# Editing a minibinder against a Sphaerochaeta SocA domain protein

The binder covered a surface formed by two helices, a short stretch of strand and adjoining loops on its target, a type II toxin-antitoxin system antitoxin SocA domain-containing protein from Sphaerochaeta. All structures and binding outcomes here were predicted, not measured.

Target sequence: MAYIQEKLENGIAYISIIHSTINKKPASQEQISAYLALIDFAEIKESGHSVFQLDYVALENGPVPALLYDNKETNLVRQPFKETVVLKRTEEQQIIFEPVGEPDLSYFSEHEIQLIEATVEHYASKVRNVKQLCEATHQEIPAWKQAWDARVGKAVVCKA

Starting 92-residue minibinder: MKRFRVKFVYEEDDKRYEAEGIVEEKSEWSNLATLAGEATNVETGEKLPVRVFAIANKDEDGEVVSYNAVAIIKIDDDRSLLALDAEVEEIN

Predicted starting complex, target first:
């Protein structure tokens, strides 16, 4: 199953803007990963289809998009797409996603836009750190728990 | 079309600058207001294209009491910077 690159890139940019506006900090890669999972699995629960069509790896701290887990910074982070997001490393070696331009939301339906906004606004306003956001993925994503409990190694794929 | 005064601080080459300007609302279909306009570096007079994203904080009567806002500042054709704590004020 292949994701649509432009949809993902503009979705991450919008997520980054919402998070930064509420938190007054750029989102970390861990926070972006959690938001993508919360959005995709919430939509799967409602309609049976995901927004971003990503595969996820079930890790101890929650699901992480496989492309971020396997590629680290290669395809998405190494070439800031277009003019919307730049990835930076902090002094603590954390990867942050800085919005630098307006995303093209034409890749999303009104429903998908509302879901993204509701998800990111809810967690960015009520959960102040990465650990609490990771706990939310444990509670809200049964597919993560099923994959994590069935693991025979370090990582198991959760299909979205 | 709503207009806002924006003020922010940004850093370039380890120096902090203050900038201010006027931005206008562009979007009406989102929880997040998207504003566009131009700010001026108060020390140098440099004009900077800016995008501002804002969420209104409202009281129990639905009146806006503050905004959370960020500004994205175009420094040159190849670079933009993020100001994380922009102040915005609606202009009548």
């Amino acid at each position: 199953m292949a994701y649509i690159q432009e949809k993902l890139e503009n979705g991450i940019a919008y997520i980054s803007i919402i998070h930064s506006t509420i938190n007054k900090k750029p989102a970390s890669q861990e926070q972006i990963s959690a938001y993508l999972a919360l959005i995709d699995f919430a939509e799967i629960k409602e309609s049976g289809h995901s927004v971003f069509q990503l595969d996820y790896v079930a890790l101890e701290n929650g699901p992480v998009p496989a492309l971020l887990y396997d590629n680290k910074e290669t395809n998405l982070v190494r070439q800031p797409f277009k003019e919307t997001v730049v990835l930076k490393r902090t002094e603590e070696q954390q990867i942050i996603f800085e919005p630098v331009g307006e995303p093209d939301l034409s890749y999303f339906s009104e429903h998908e836009i509302q879901l993204i906004e509701a998800t990111v606004e809810h967690y960015a306003s009520k959960v102040r750190n990465v650990k609490q956001l990771c706990e939310a993925t444990h509670q809200e994503i049964p597919a993560w728990k099923q994959a994590w409990d069935a693991r025979v190694g370090k990582a198991v794929v959760c299909k979205a | 079309m709503k207009r806002f005064r924006v003020k922010f601080v940004y850093e370039e080459d380890d120096k902090r600058y203050e900038a201010e300007g006027i931005v206008e609302e562009k979007s009406e279909w989102s929880n997040l207001a998207t504003l566009a306009g131009e700010a001026t570096n108060v020390e140098t007079g440099e004009k900077l294209p800016v995008r501002v994203f804002a969420i209104a904080n409202k009281d129990e009567d639905g009146e806006v009491v503050s905004y959370n806002a960020v500004a994205i500042i175009k420094i040159d054709d190849d670079r933009s910077l993020l100001a994380l704590d922009a102040e915005v004020e609606e202009i009548n």

Each design was made from the parent sequence, the best one so far. Residues belong to the binder unless marked as the target's.

## 1. L32E, T34R and F53H

In the predictions, L32E, T34R and F53H appeared to compromise binding severely. L32 had rested against target T21 and F53 against target I17, while T34 grazed target E102. No reliable pose emerged, possibly because two hydrophobic contact residues had become polar.

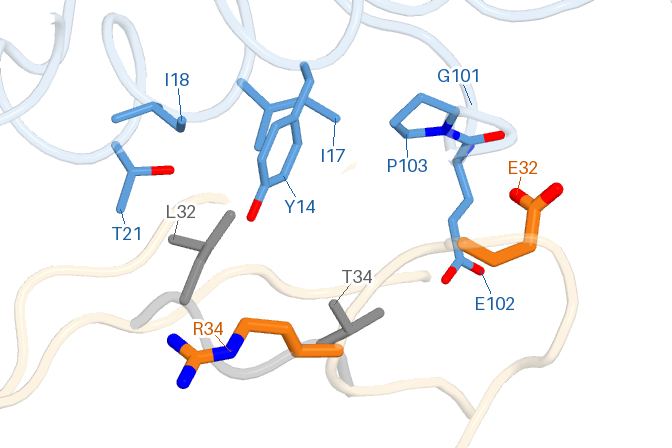
L32E and T34R laid onto the parent pose near target T21 and E102, with old side chains gray, new ones orange and target residues blue. Dashes in these pictures mark polar contacts in a single prediction; the description keeps to bonds found in a majority of the models.

## 2. L32P and R79K

The binder bearing L32P and R79K was predicted to bind far better and became the parent sequence. In its loop, P32 exchanged leucine's contact with target T21 for target Y14 and I18. K26 gained a salt bridge to target E102, while S30 lost hydrogen bonds to target Y14 and E117. Position 79 made no lasting contact, so the rigid, nonpolar proline was the likelier cause.

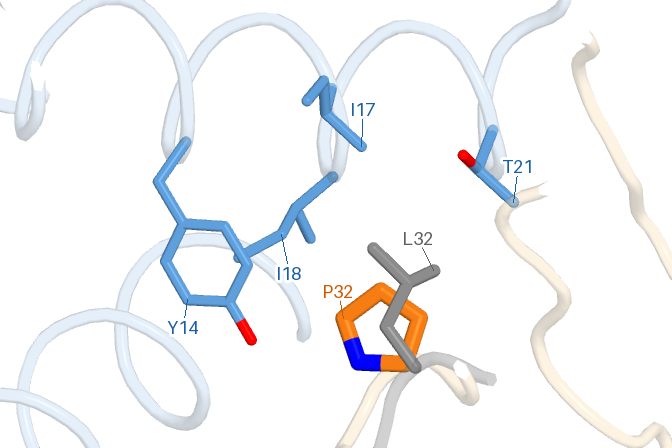
L32P beside target Y14, I18 and T21.

## 3. N68M and A86E

Computed scoring placed N68M with A86E far below the parent sequence. N68 had hydrogen-bonded to the backbone of target T21 and I22, which a methionine side chain cannot replicate, whereas A86 had no stable contact. The design could not be placed with confidence.

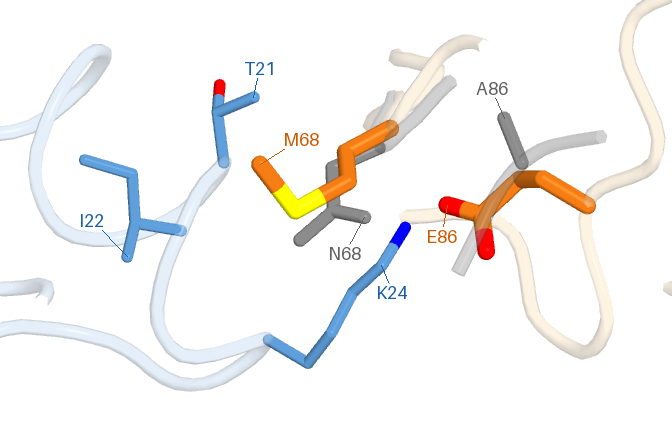
N68M and A86E with target T21, I22 and K24.

## 4. I55T and L82Q

I55T and L82Q appeared to weaken modelled binding greatly. I55 had packed against target T21 and I22, and L82 against target E98 and P99. Polar replacements probably suited these strand positions poorly, although the new pose was uncertain.

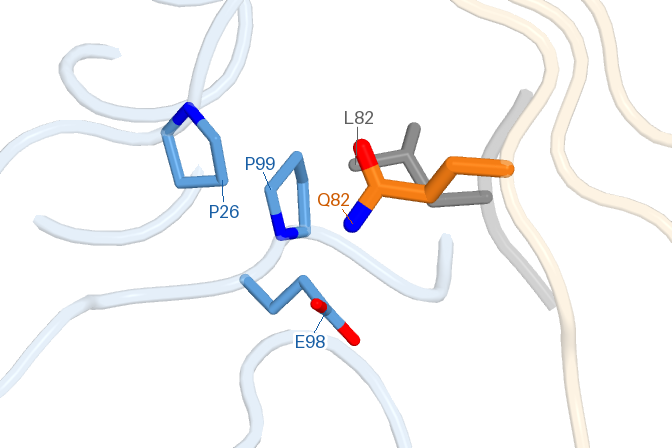
L82Q near target P26, E98 and P99.

## 5. L48H and L84I

The binder bearing L48H and L84I was predicted to bind better, and both edits were carried forward. I84 kept leucine's contacts with target K24, K25 and P26 and added target S20, perhaps through its different branching. Position 48 had no steady contact before or after.

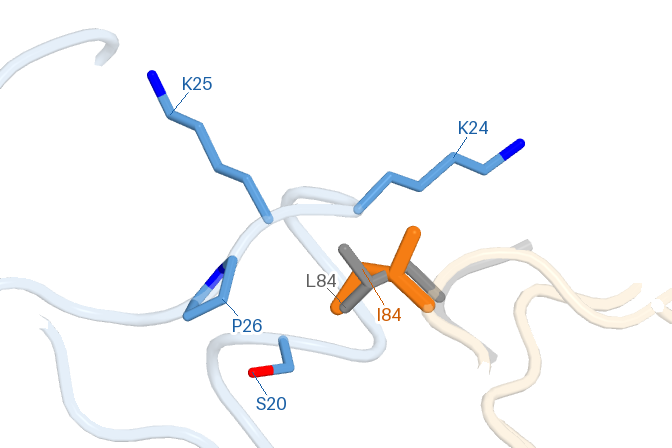
L84I against target S20, K24, K25 and P26.

## 6. E25L, T34Y and F53Y

Computed scoring put E25L, T34Y and F53Y far below the parent sequence. Y34 hydrogen-bonded to target E102, which threonine had only grazed, but K26 and position 53 lost their contacts with it, suggesting competition for that glutamate. L82 also lost target E98, and I84 lost target S20. Position 25 stayed out of contact.

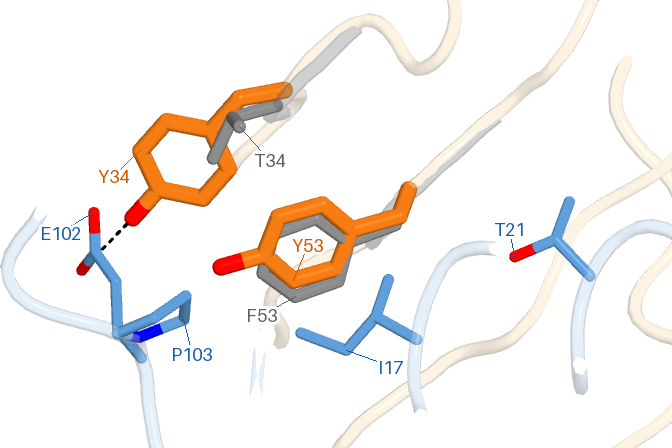
F53Y and T34Y near target I17 and E102.

## 7. F53L and S80L

F53L and S80L appeared to impair predicted binding badly, leaving no dependable pose. F53 had lain against target I17 and E102, and S80 against target V100. Loss of the aromatic ring or added bulk at 80 could have been responsible.

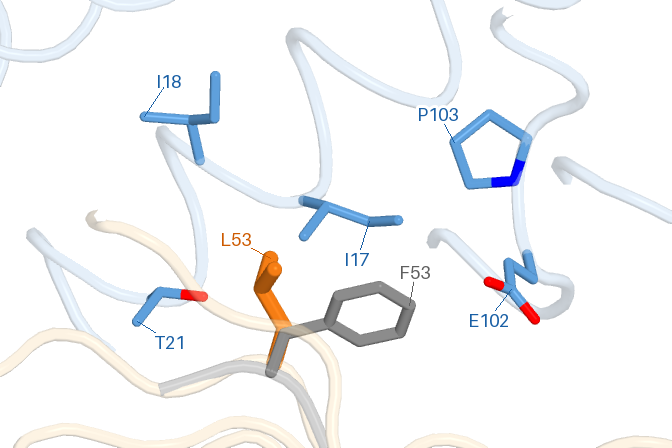
F53L laid onto the parent pose near target I17 and E102.

## 8. N31R and V70T

The binder bearing N31R and V70T was predicted to bind worse than the parent sequence. R31 replaced a glancing contact with a salt bridge to target E110 and a backbone hydrogen bond to target Y14. T70 traded packing against target S20 and T21 for a hydrogen bond to the latter. P32, F53 and I72 all lost some packing, which may have outweighed the polar gains.

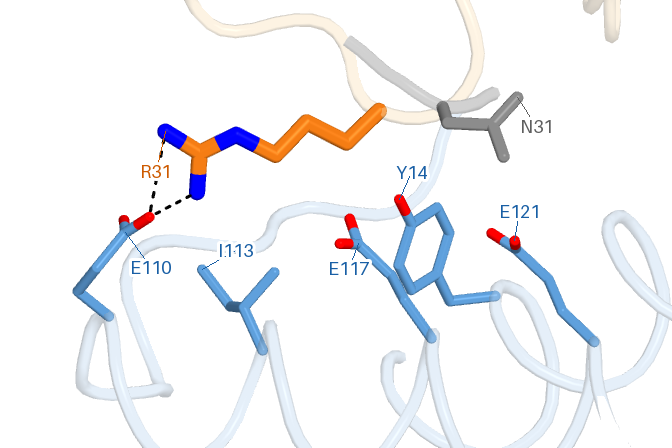
N31R among target Y14, E110 and E117.

## 9. S30N and I84L

Computed scoring placed S30N with I84L about level with the parent sequence, which was retained. Position 30 made no steady contact, and restoring leucine at 84 lost target S20. That contact therefore seemed insufficient to explain the gain in design 5.

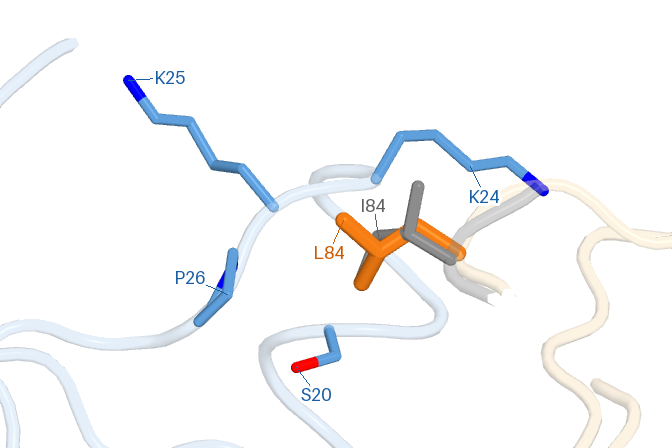
I84L beside target S20, K24, K25 and P26.

## 10. N68M and L82M

N68M and L82M appeared to reduce modelled binding sharply. M82 preserved the packing against target E98 and P99. M68 touched target I22 but gave up asparagine's hydrogen bonds to the target backbone, the more plausible source of the loss.

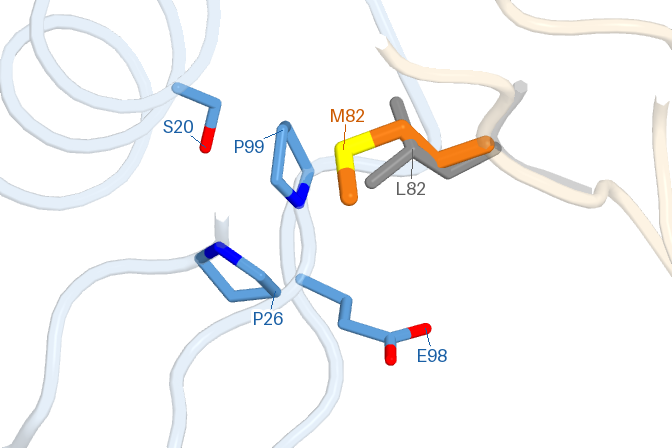
L82M near target E98 and P99.

## 11. I55F and N68H

The binder bearing I55F and N68H was predicted to bind far worse, and its placement was unresolved. Both original residues had met target T21 and I22, where two larger rings may not have fitted.

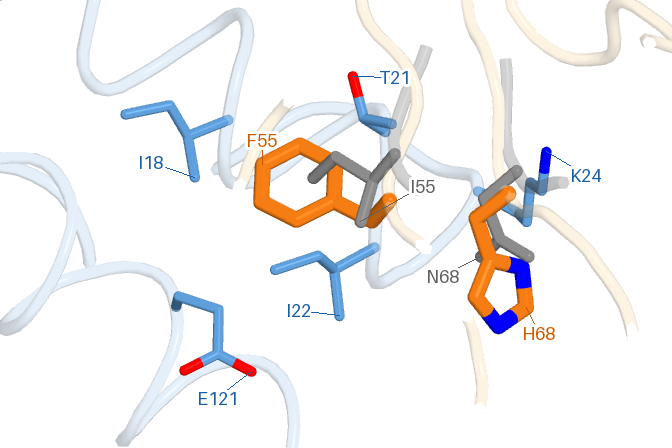
I55F and N68H around target T21 and I22.

## 12. T34K and I84H

Computed scoring ranked T34K with I84H below the parent sequence. K34 gained a hydrogen bond to target Y14, but H84 kept only target P26, losing target S20, K24 and K25. Histidine seemed to fit this surface less well than an aliphatic side chain.

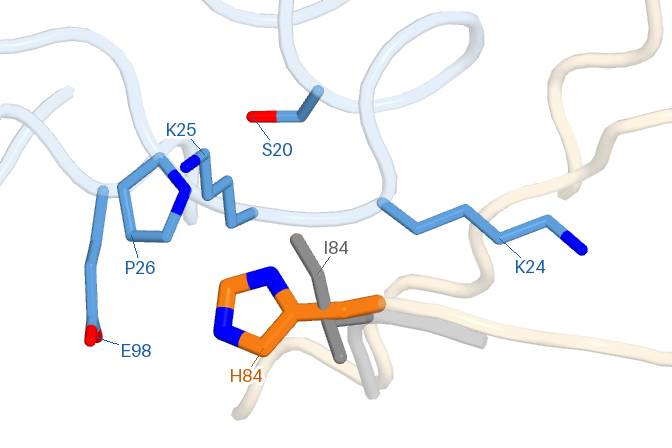
I84H with target S20, K24, K25 and P26.

## 13. N68Q and D85T

N68Q and D85T appeared to undermine predicted binding heavily, and no trustworthy pose resulted. Glutamine's extra length may have misplaced the amide that had bonded to the target backbone, while threonine lacked the charge that had paired D85 with target K24.

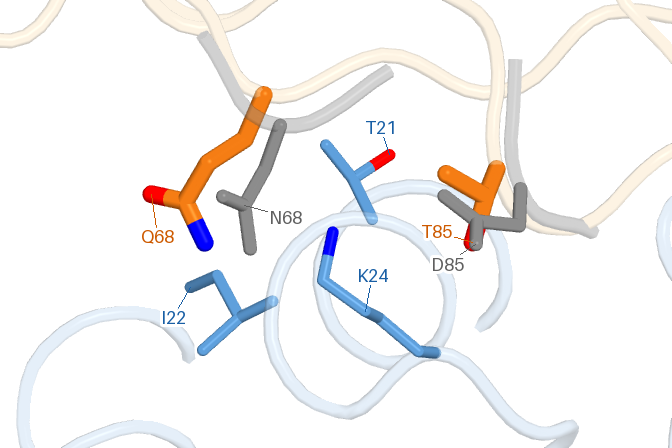
N68Q and D85T near target T21, I22 and K24.

## 14. N31K and L82H

The binder bearing N31K and L82H was predicted to hold the target far less well. K31 turned a faint contact into a salt bridge with target E121, while H82 kept target E98 but lost target P99. The new charge pair apparently could not offset the lost nonpolar packing.

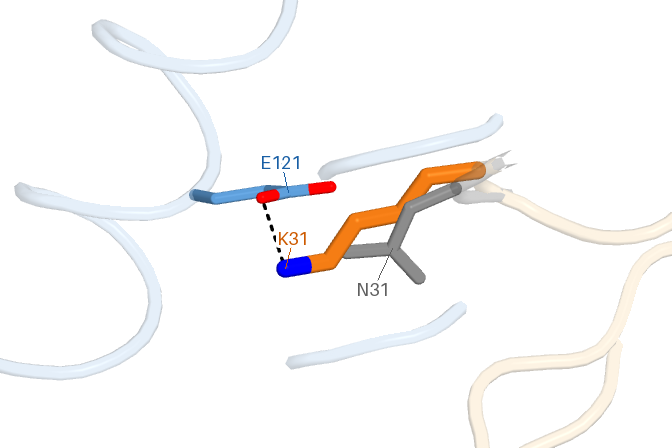
N31K beside target E121.

## 15. R51A, F53Y and V70I

Computed scoring placed R51A, F53Y and V70I above the parent sequence, and all three were carried forward. The larger I70 kept target S20 and exchanged target T21 for the more hydrophobic target I17, a plausible benefit. Y53 still met target I17, but positions 51 and 53 both lost target E102, and I84 lost target S20. F53Y had also appeared in design 6, suggesting that the accompanying edits decided the difference.

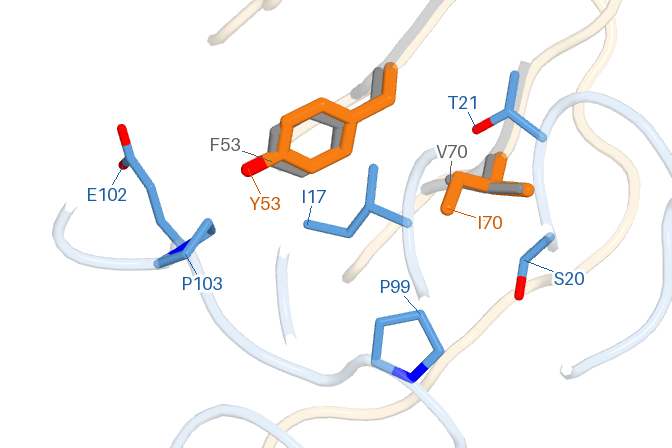
F53Y and V70I near target I17, S20 and T21.

## 16. I55V, S80W and L82M

I55V, S80W and L82M appeared to compromise modelled binding severely. The shorter V55 lost target I22, and I84 exchanged target P26 for target S20. W80 and M82 kept their predecessors' partners, so the contacts only partly explained so large a drop.

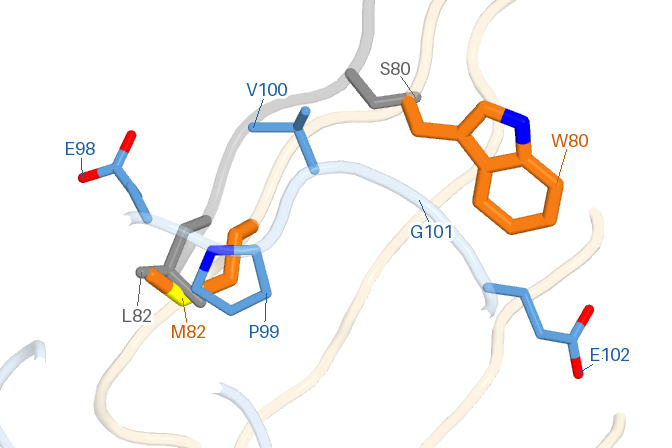
L82M and S80W along target E98, P99 and V100.

## 17. A54G and I70N

The binder bearing A54G and I70N was predicted to bind far worse, with no settled pose. A54 had only brushed target T21, but glycine may have loosened its strand. Asparagine put a polar amide where I70 had packed against target I17 and S20.

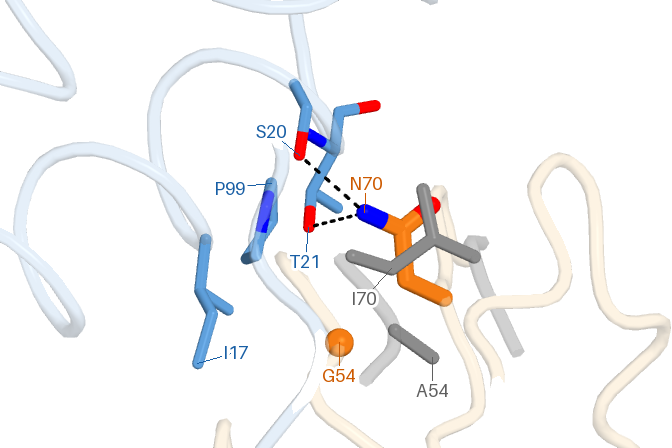
I70N and A54G near target I17, S20 and T21.

## 18. I70Y, I84H and D85E

Computed scoring left I70Y, I84H and D85E far below the parent sequence. The edits replaced the residues packing against target I17 and S20 and the target K24–P26 loop, and lengthened the acid paired with target K24. Crowding was possible, but the pose was too uncertain to show it.

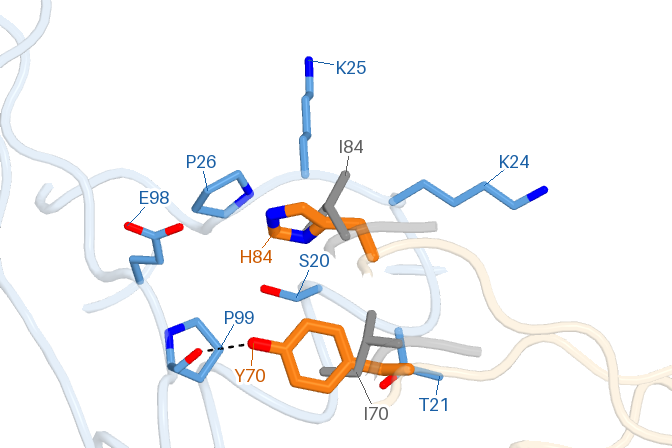
I70Y and I84H with target S20, K24 and P26.

## The best design and what the target favored

Design 15 was best overall, carrying L32P, L48H, R51A, F53Y, V70I, R79K and L84I. It had a confidently modelled interface and was predicted to bind far better than the start.

Final sequence: MKRFRVKFVYEEDDKRYEAEGIVEEKSEWSNPATLAGEATNVETGEKHPVAVYAIANKDEDGEVVSYNAIAIIKIDDDKSLLAIDAEVEEIN

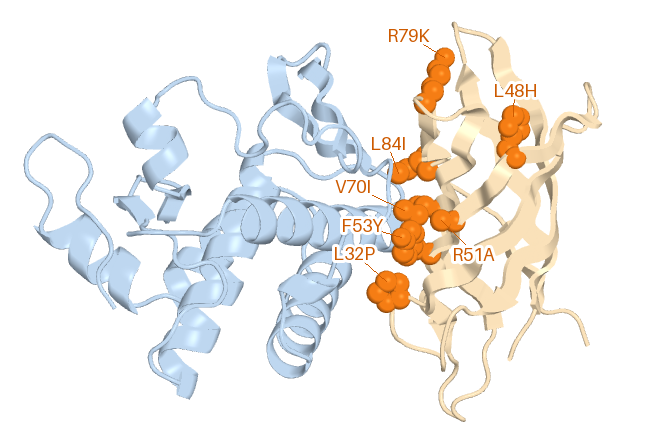
The final complex, with the target pale blue, the binder pale orange and side chains differing from the start as orange spheres.

The predictions favored closely fitted, largely nonpolar packing along the target helix: proline at 32 against target Y14 and I18, an aromatic ring at 53 and isoleucine at 70 against target I17, and isoleucine at 55 against target T21 and I22. Alongside, I72, a small S80 and L82 covered target E98–V100, while isoleucine or leucine at 84 suited the target K24–P26 loop.

The favored polar contacts were N68 with the target backbone, D85 with target K24, K26 with target E102 and N31 with target E121. Every design replacing N68 or I55 fared far worse. The predictions also argued against polar replacements at 70, 82 and 84, and new polar bonds from 31 or 34 never came with a net gain. Because edits were always made in groups, these single-position preferences remained inferences.